Researcher: How does a binder grip a site where exposed hydrophobic side chains lie among charges and backbone groups that need polar partners? The target is [ribosomal protein bS18]-alanine N-acetyltransferase from Candidatus Cloacimonadota, and the binder is a 93-residue minibinder.

Target: MRVIRLMQDSDLDEVIRIENQVFHPPWPKEAFMEAPCTYSWVICEDEVLQGYIVYHTVLDEGVILNFAIDPKFQHQGLGTYLLKETLNYLIDNGIQMFFLDVRTSNMVAQDLYKKFDFHPIGKRKNYYSEPIEDAIVMVKYIDERNNENI

Starting binder: MVDLDGYKISEERFKELFKEARKAGFKDSEEEFLERLAEAAKDENENVEFFGDDEDAEDFSELREKLKEERGLKPSLLRLFMYAVFGDYPEPR

Folding the sequences together gives this model.
Amino acid sequence: MRVIRLMQDSDLDEVIRIENQVFHPPWPKEAFMEAPCTYSWVICEDEVLQGYIVYHTVLDEGVILNFAIDPKFQHQGLGTYLLKETLNYLIDNGIQMFFLDVRTSNMVAQDLYKKFDFHPIGKRKNYYSEPIEDAIVMVKYIDERNNENI
Amino acid sequence: MVDLDGYKISEERFKELFKEARKAGFKDSEEEFLERLAEAAKDENENVEFFGDDEDAEDFSELREKLKEERGLKPSLLRLFMYAVFGDYPEPR
């Protein structure tokens, strides 16, 4: 059974294993154990952890901080599914604007974010390391027909 | 209006944000919180190069103008909040 659920401490060993495969440098374990304002989800099938996404939120804003699918399970639409369900959850719970940073070279992630109506608005020069690379800053604004005035 | 180095928020929104800072463990005064937010905003303004209109998709121009009007086309309020309360921000992946 495929399920999206909140990340638990028991998931962290697998999350870190994936993180070390996908990102250089990886987040340390402590970053996944962030203070209030953090929402972290995992996507699992038959108790096998396949990926995760981490948001921070404050008031009506959210930020995607980390998002990975285990390379073993990529190219199956899991990233699209995880992003769709978690964005919808946060939108339903009052988030009206999302931000993220992404490597300029990460065209796969950028293309996915554009499908979800994220738009590039600027860059942070030499923001990433290993290798040094600019970040593209992207934003998604939720246009609520009856609540456009905030 | 509260002005954070060109980024504007209502006094009501600032008060809500300070309440969230208290919940997250911020111990200092409201005035100290405001000073830290403004400092974070200044640092962010110095480190982000925003794209011009000719770099936008046509349908994004309306959103960009709305963001400029509401927020001064600024970094996320959450990023400023994290720096103000915790002095750090996890590098996004």

Modeller: It has to cover the greasy patches while compensating any polar groups it buries. All structures and binding effects here are predictions from modelled interfaces, not measurements. Each trial is compared with the best design so far.

Researcher: What does L78V, in the binder's fourth helix, do?

Modeller: It is predicted to be advantageous and is carried forward. Leucine lies against target H56, T57, V58 and V63. Valine keeps these and adds E61 and G62, suggesting that a shorter side chain lets the helix sit closer.

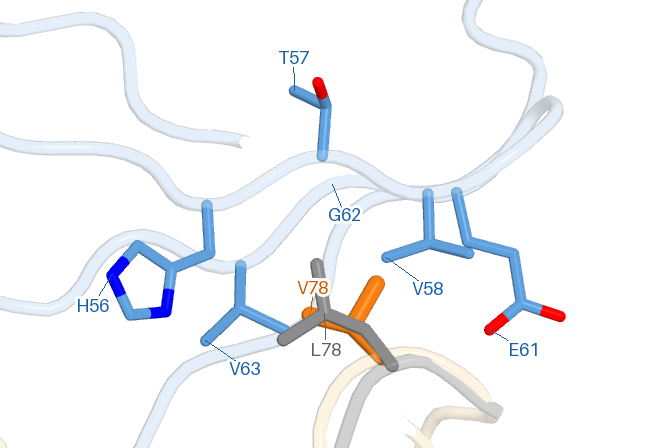
L78V beside target H56–V58 and E61–V63, with the old side chain gray, the new one orange and target residues blue. In every panel, a dashed line is a polar contact in that particular model; the text goes by what most predictions agree on, which may be fewer bonds.

Researcher: And F51L, in a binder loop?

Modeller: That edit is predicted to be tolerated, without gain, so F51 stays. Leucine gives up target K123 but still covers P120, I121 and G122 and keeps the backbone hydrogen bond to I121. An aromatic ring seems dispensable.

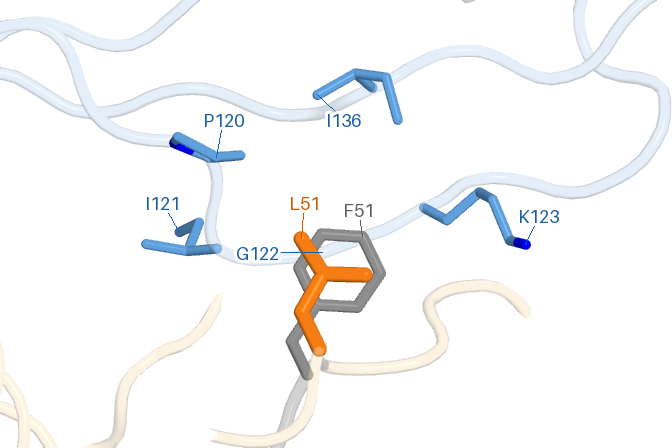
F51L beside target P120–K123 and I136.

Researcher: What about F51T, S76V and V78I together?

Modeller: The prediction is strongly damaging. T51 keeps only the backbone bond, V76 loses serine's hydrogen bond to target E61, and I78 no longer reaches G62. Any of these could contribute.

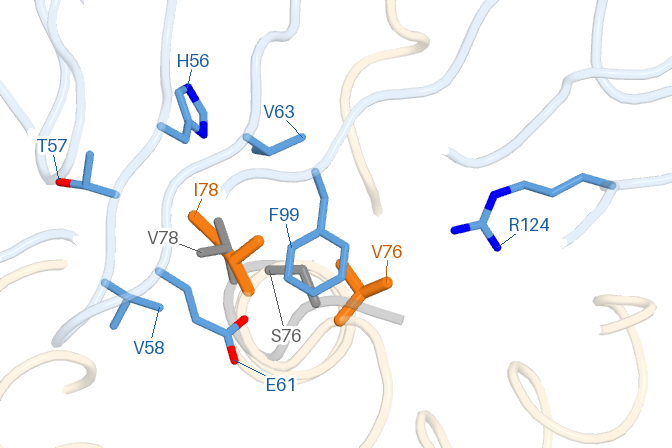
V78I and S76V with target H56–V58, E61, V63, F99 and R124.

Researcher: How do F60S, L63Y, S76Y and R93Y fare?

Modeller: Together they are predicted to be damaging. S60 largely abandons the target's H119–I121 stretch, and Y93 loses arginine's links to target E19, F23, L65 and N66. Y63 and Y76 make new hydrogen bonds, apparently without compensating.

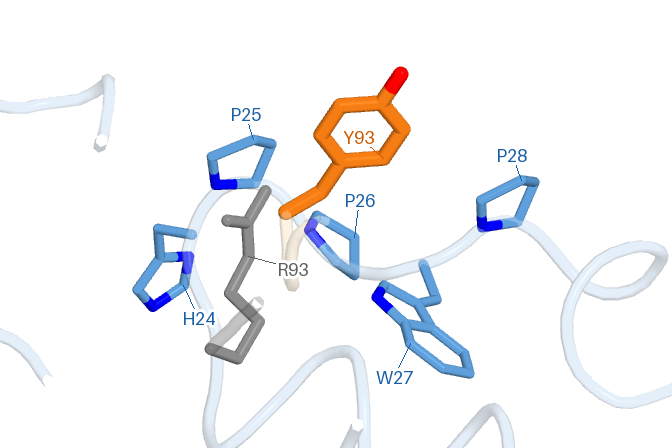
R93Y near target H24–P28, with the old binder laid onto the new pose.

Researcher: Suppose we combine A41V, F50P, K74L and P92I.

Modeller: This set is predicted to be advantageous, and all four enter the best design so far. L74 reaches target I121, whereas lysine only grazed F99. I92 adds target V63 and a backbone bond to Y127. P50 loosens its hold on I121, and position 41 stays off the interface. Added hydrophobic contact may explain the gain, but no edit is isolated.

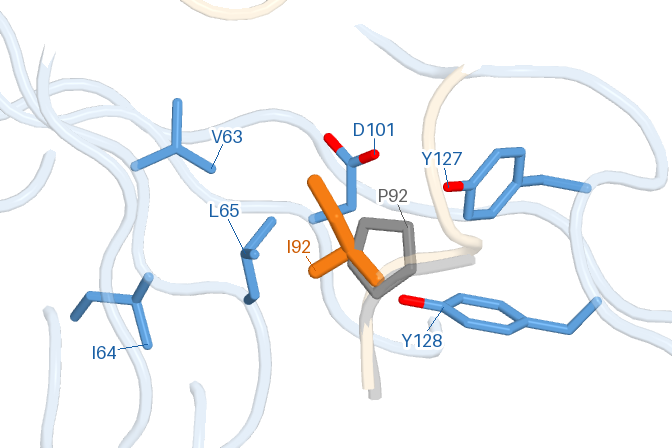
P92I among target V63–L65, D101, Y127 and Y128.

Researcher: What happens with I92E?

Modeller: It is predicted to be tolerated, though I92 is retained. Glutamate loses target V63 and the bonds to both tyrosines, and brings its charge near D101. A new hydrogen bond to D101's backbone may offset this.

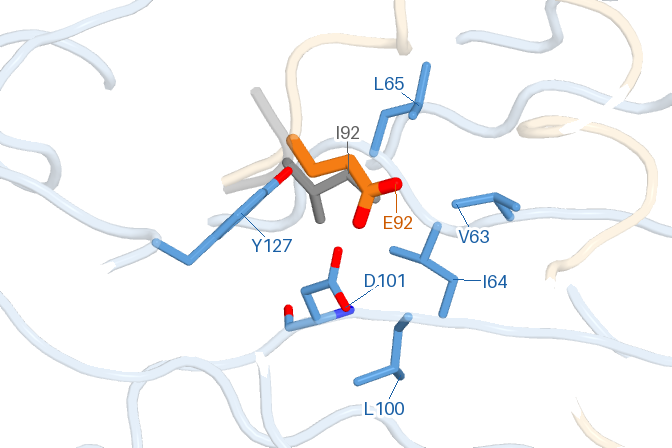
I92E near target V63–L65, L100, D101 and Y127.

Researcher: And F51H?

Modeller: This single edit is predicted to be severely damaging. Histidine gains a backbone bond to target G122 but loses side-chain contact with P120 and I121. Since leucine keeps those contacts, I infer that this patch needs hydrophobic cover.

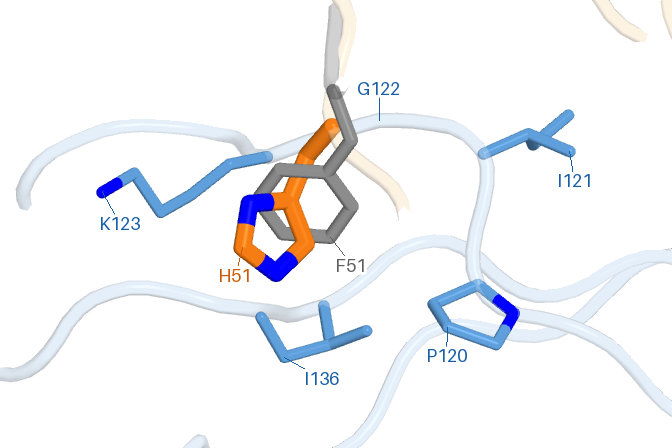
F51H against target P120–K123 and I136.

Researcher: What does R93V do at the binder's C-terminus?

Modeller: The prediction is essentially neutral, so R93 remains. Valine loses the hydrogen bond to target P25 but still meets F23, W27 and N66 and keeps the backbone bond to L65. The positive charge appears unnecessary.

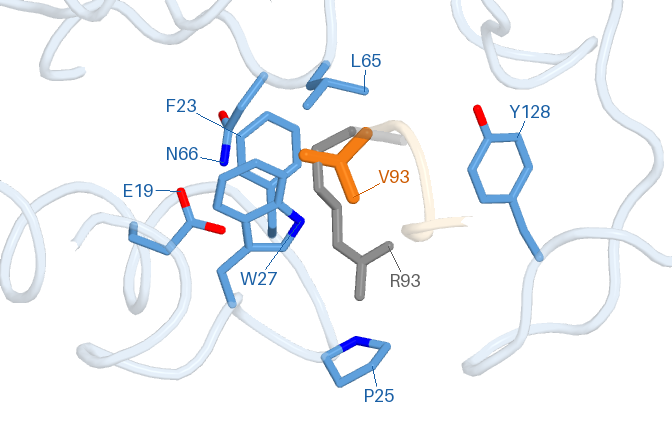
R93V with target E19, F23, P25, W27, L65, N66 and Y128.

Researcher: How about L73F, in the loop before the fourth helix?

Modeller: It is predicted to be damaging. Leucine touches target I121, whereas phenylalanine finds no lasting partner, and binder I92 loses target V63. The ring may fit this loop poorly.

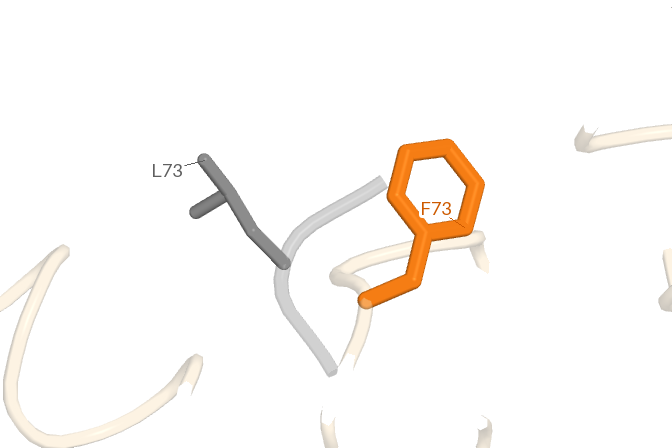
L73F, with the old binder laid onto the new pose and no target residue close enough to draw.

Researcher: What does R93Y do alone?

Modeller: By itself it is predicted to be tolerated, and is not adopted. Tyrosine preserves arginine's contacts and also lies against target P25 and P26. That suggests the earlier setback involved its companion edits.

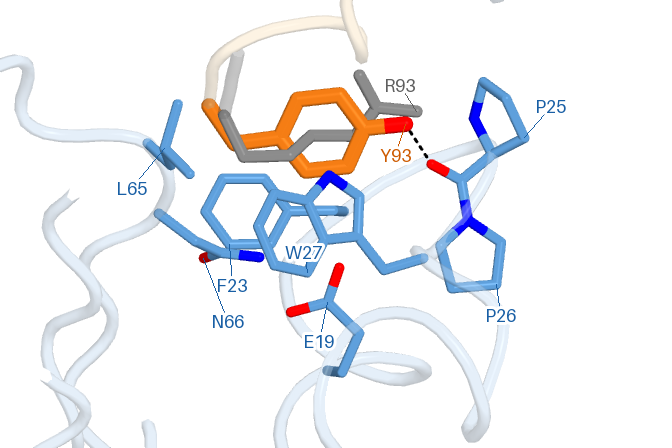
R93Y with target E19, F23, P25–W27, L65 and N66.

Researcher: And L63I, P75L and R79I together?

Modeller: They are predicted to be advantageous, and all are kept. I63 still meets target Y141, L75 only brushes the surface, and binder L74 gains target F99. I79 gives up arginine's salt bridge to target D101 but also removes a positive charge beside target R124. Relieved repulsion could help, though the credit cannot be divided.

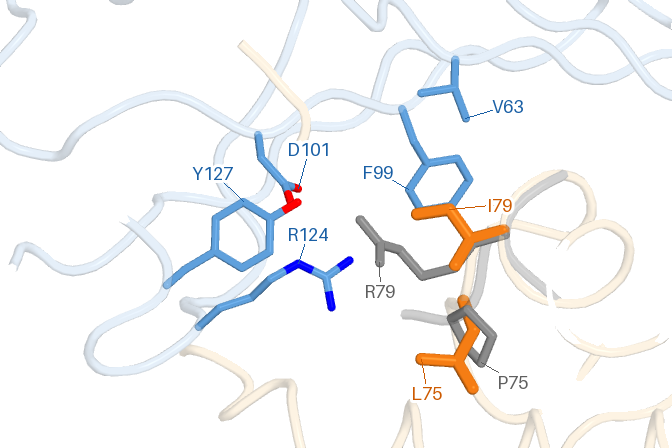
R79I and P75L near target V63, F99, D101, R124 and Y127.

Researcher: What does F51L do in this background?

Modeller: Again it is predicted to be tolerated, and F51 stays. Leucine loses target K123 and I136 but holds P120 through G122, consistent with those being the important contacts.

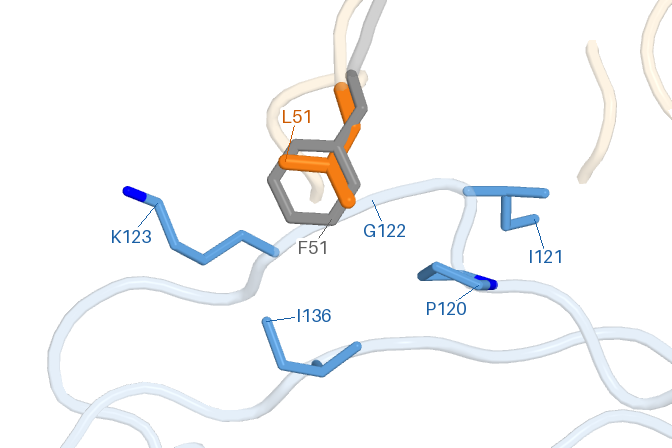
F51L alongside target P120–K123 and I136.

Researcher: And A57S, in a binder loop?

Modeller: No real change is predicted, so alanine remains. Both residues merely skim target H119, leaving a hydroxyl little to gain or disturb.

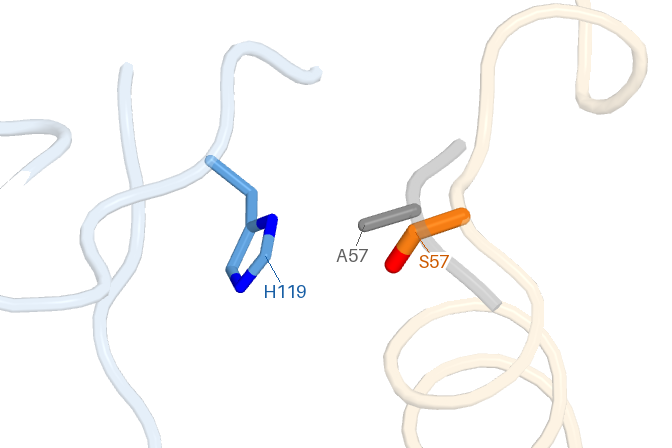
A57S near target H119.

Researcher: What comes of F51R, R71I and F81L?

Modeller: Heavily damaging is the prediction. R51 keeps target P120 and I121 but places a charge on that hydrophobic patch and loses G122, K123 and I136. I71 forfeits the salt bridge to target E61 and contact with M97, while L81 still touches V58. The first two edits are plausible causes.

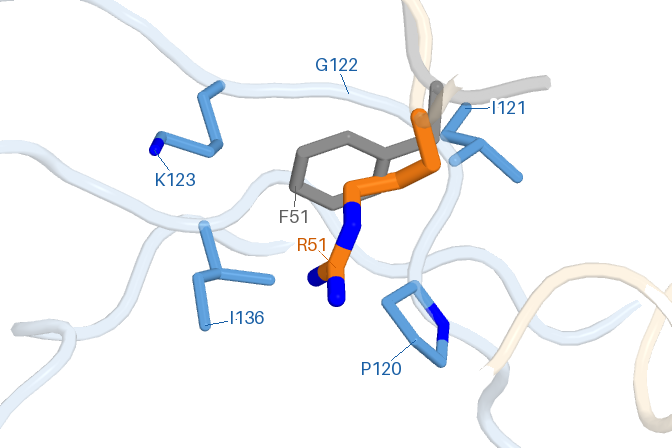
F51R beside target P120–K123 and I136.

Researcher: How about V78L, Y89P and I92P?

Modeller: The trio is predicted to be damaging. L78 loses target T57, E61 and G62, P89 lets go of L65, and P92 loses V63 and the backbone bonds to both tyrosines. The result agrees with the earlier preference for valine at 78, without isolating it.

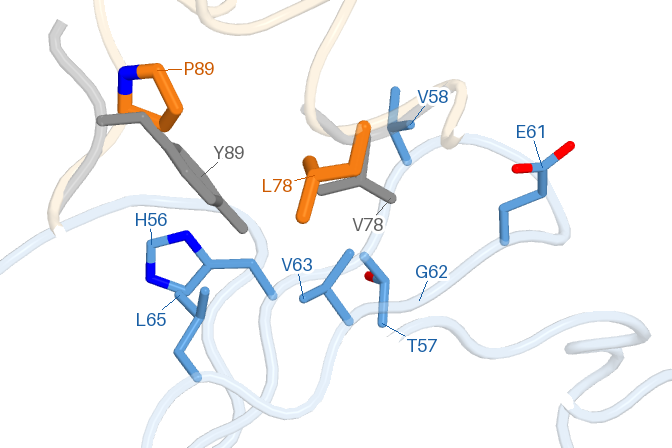
V78L and Y89P with target H56–V58, E61–V63 and L65.

Researcher: What about R64F, R71W, S76Y and V78W?

Modeller: These are predicted to be very damaging. F64 keeps target I121 and Y76 gains hydrogen bonds to D101 and R124, but W71 loses E61 and M97. W78 trades T57, V58, E61 and G62 for L65 and a hydrogen bond to H56, perhaps being too bulky for valine's niche.

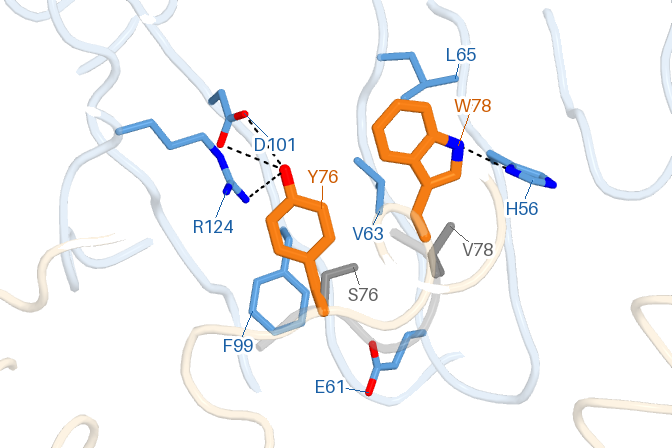
V78W and S76Y with target H56, E61, V63, L65, F99, D101 and R124.

Researcher: And A57L, S76Y and E91N?

Modeller: That combination is predicted to be strongly damaging. L57 and Y76 gain contacts, but N91 leaves target W27, Y127 and Y128 for A31. The binder shifts, losing E44's salt bridge to target R124 and E49's backbone bond to K123. The added bulk may displace it.

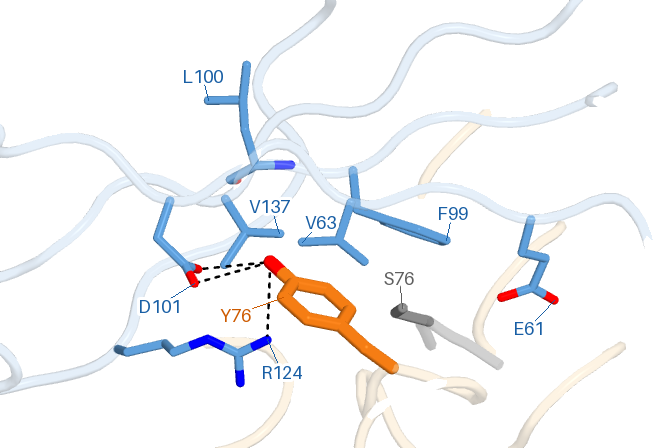
S76Y among target E61, V63, F99–D101, R124 and V137.

Researcher: Which design comes out best overall?

Modeller: The one carrying A41V, F50P, L63I, K74L, P75L, L78V, R79I and P92I. It is predicted to be far better than the start, with a confidently modelled interface.

Final binder: MVDLDGYKISEERFKELFKEARKAGFKDSEEEFLERLAEAVKDENENVEPFGDDEDAEDFSEIREKLKEERGLLLSLVILFMYAVFGDYPEIR

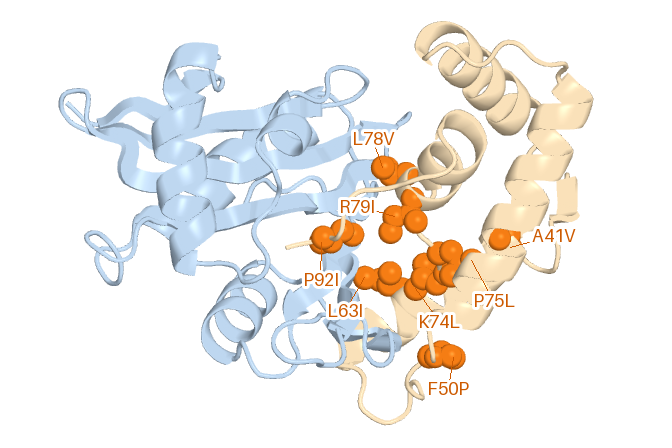
The final complex, with the target pale blue, the binder pale orange and changed side chains as orange spheres.

Researcher: What does this target want from a binder?

Modeller: The predictions favor well-fitted hydrophobic side chains along its strands. The clearest cases are valine at binder 78, against target H56–V58 and E61–V63, and phenylalanine or leucine at binder 51, over target P120 and I121. They also favor leucine over phenylalanine at 73.

Evidence from combined edits supports binder F60 and L74 around target I121, an uncharged residue at 79 near target R124, and keeping R71's salt bridge to target E61. The binder's tail lies along target W27, L65 and Y127, where position 92 accepts isoleucine or glutamate, and 93 accepts arginine, valine or tyrosine.

The predictions argue against polar residues at 51 and larger ones at 78. Tyrosine at 76 is also suspect: despite its extra hydrogen bonds, every combination containing it is predicted to be damaging, though it never appears alone.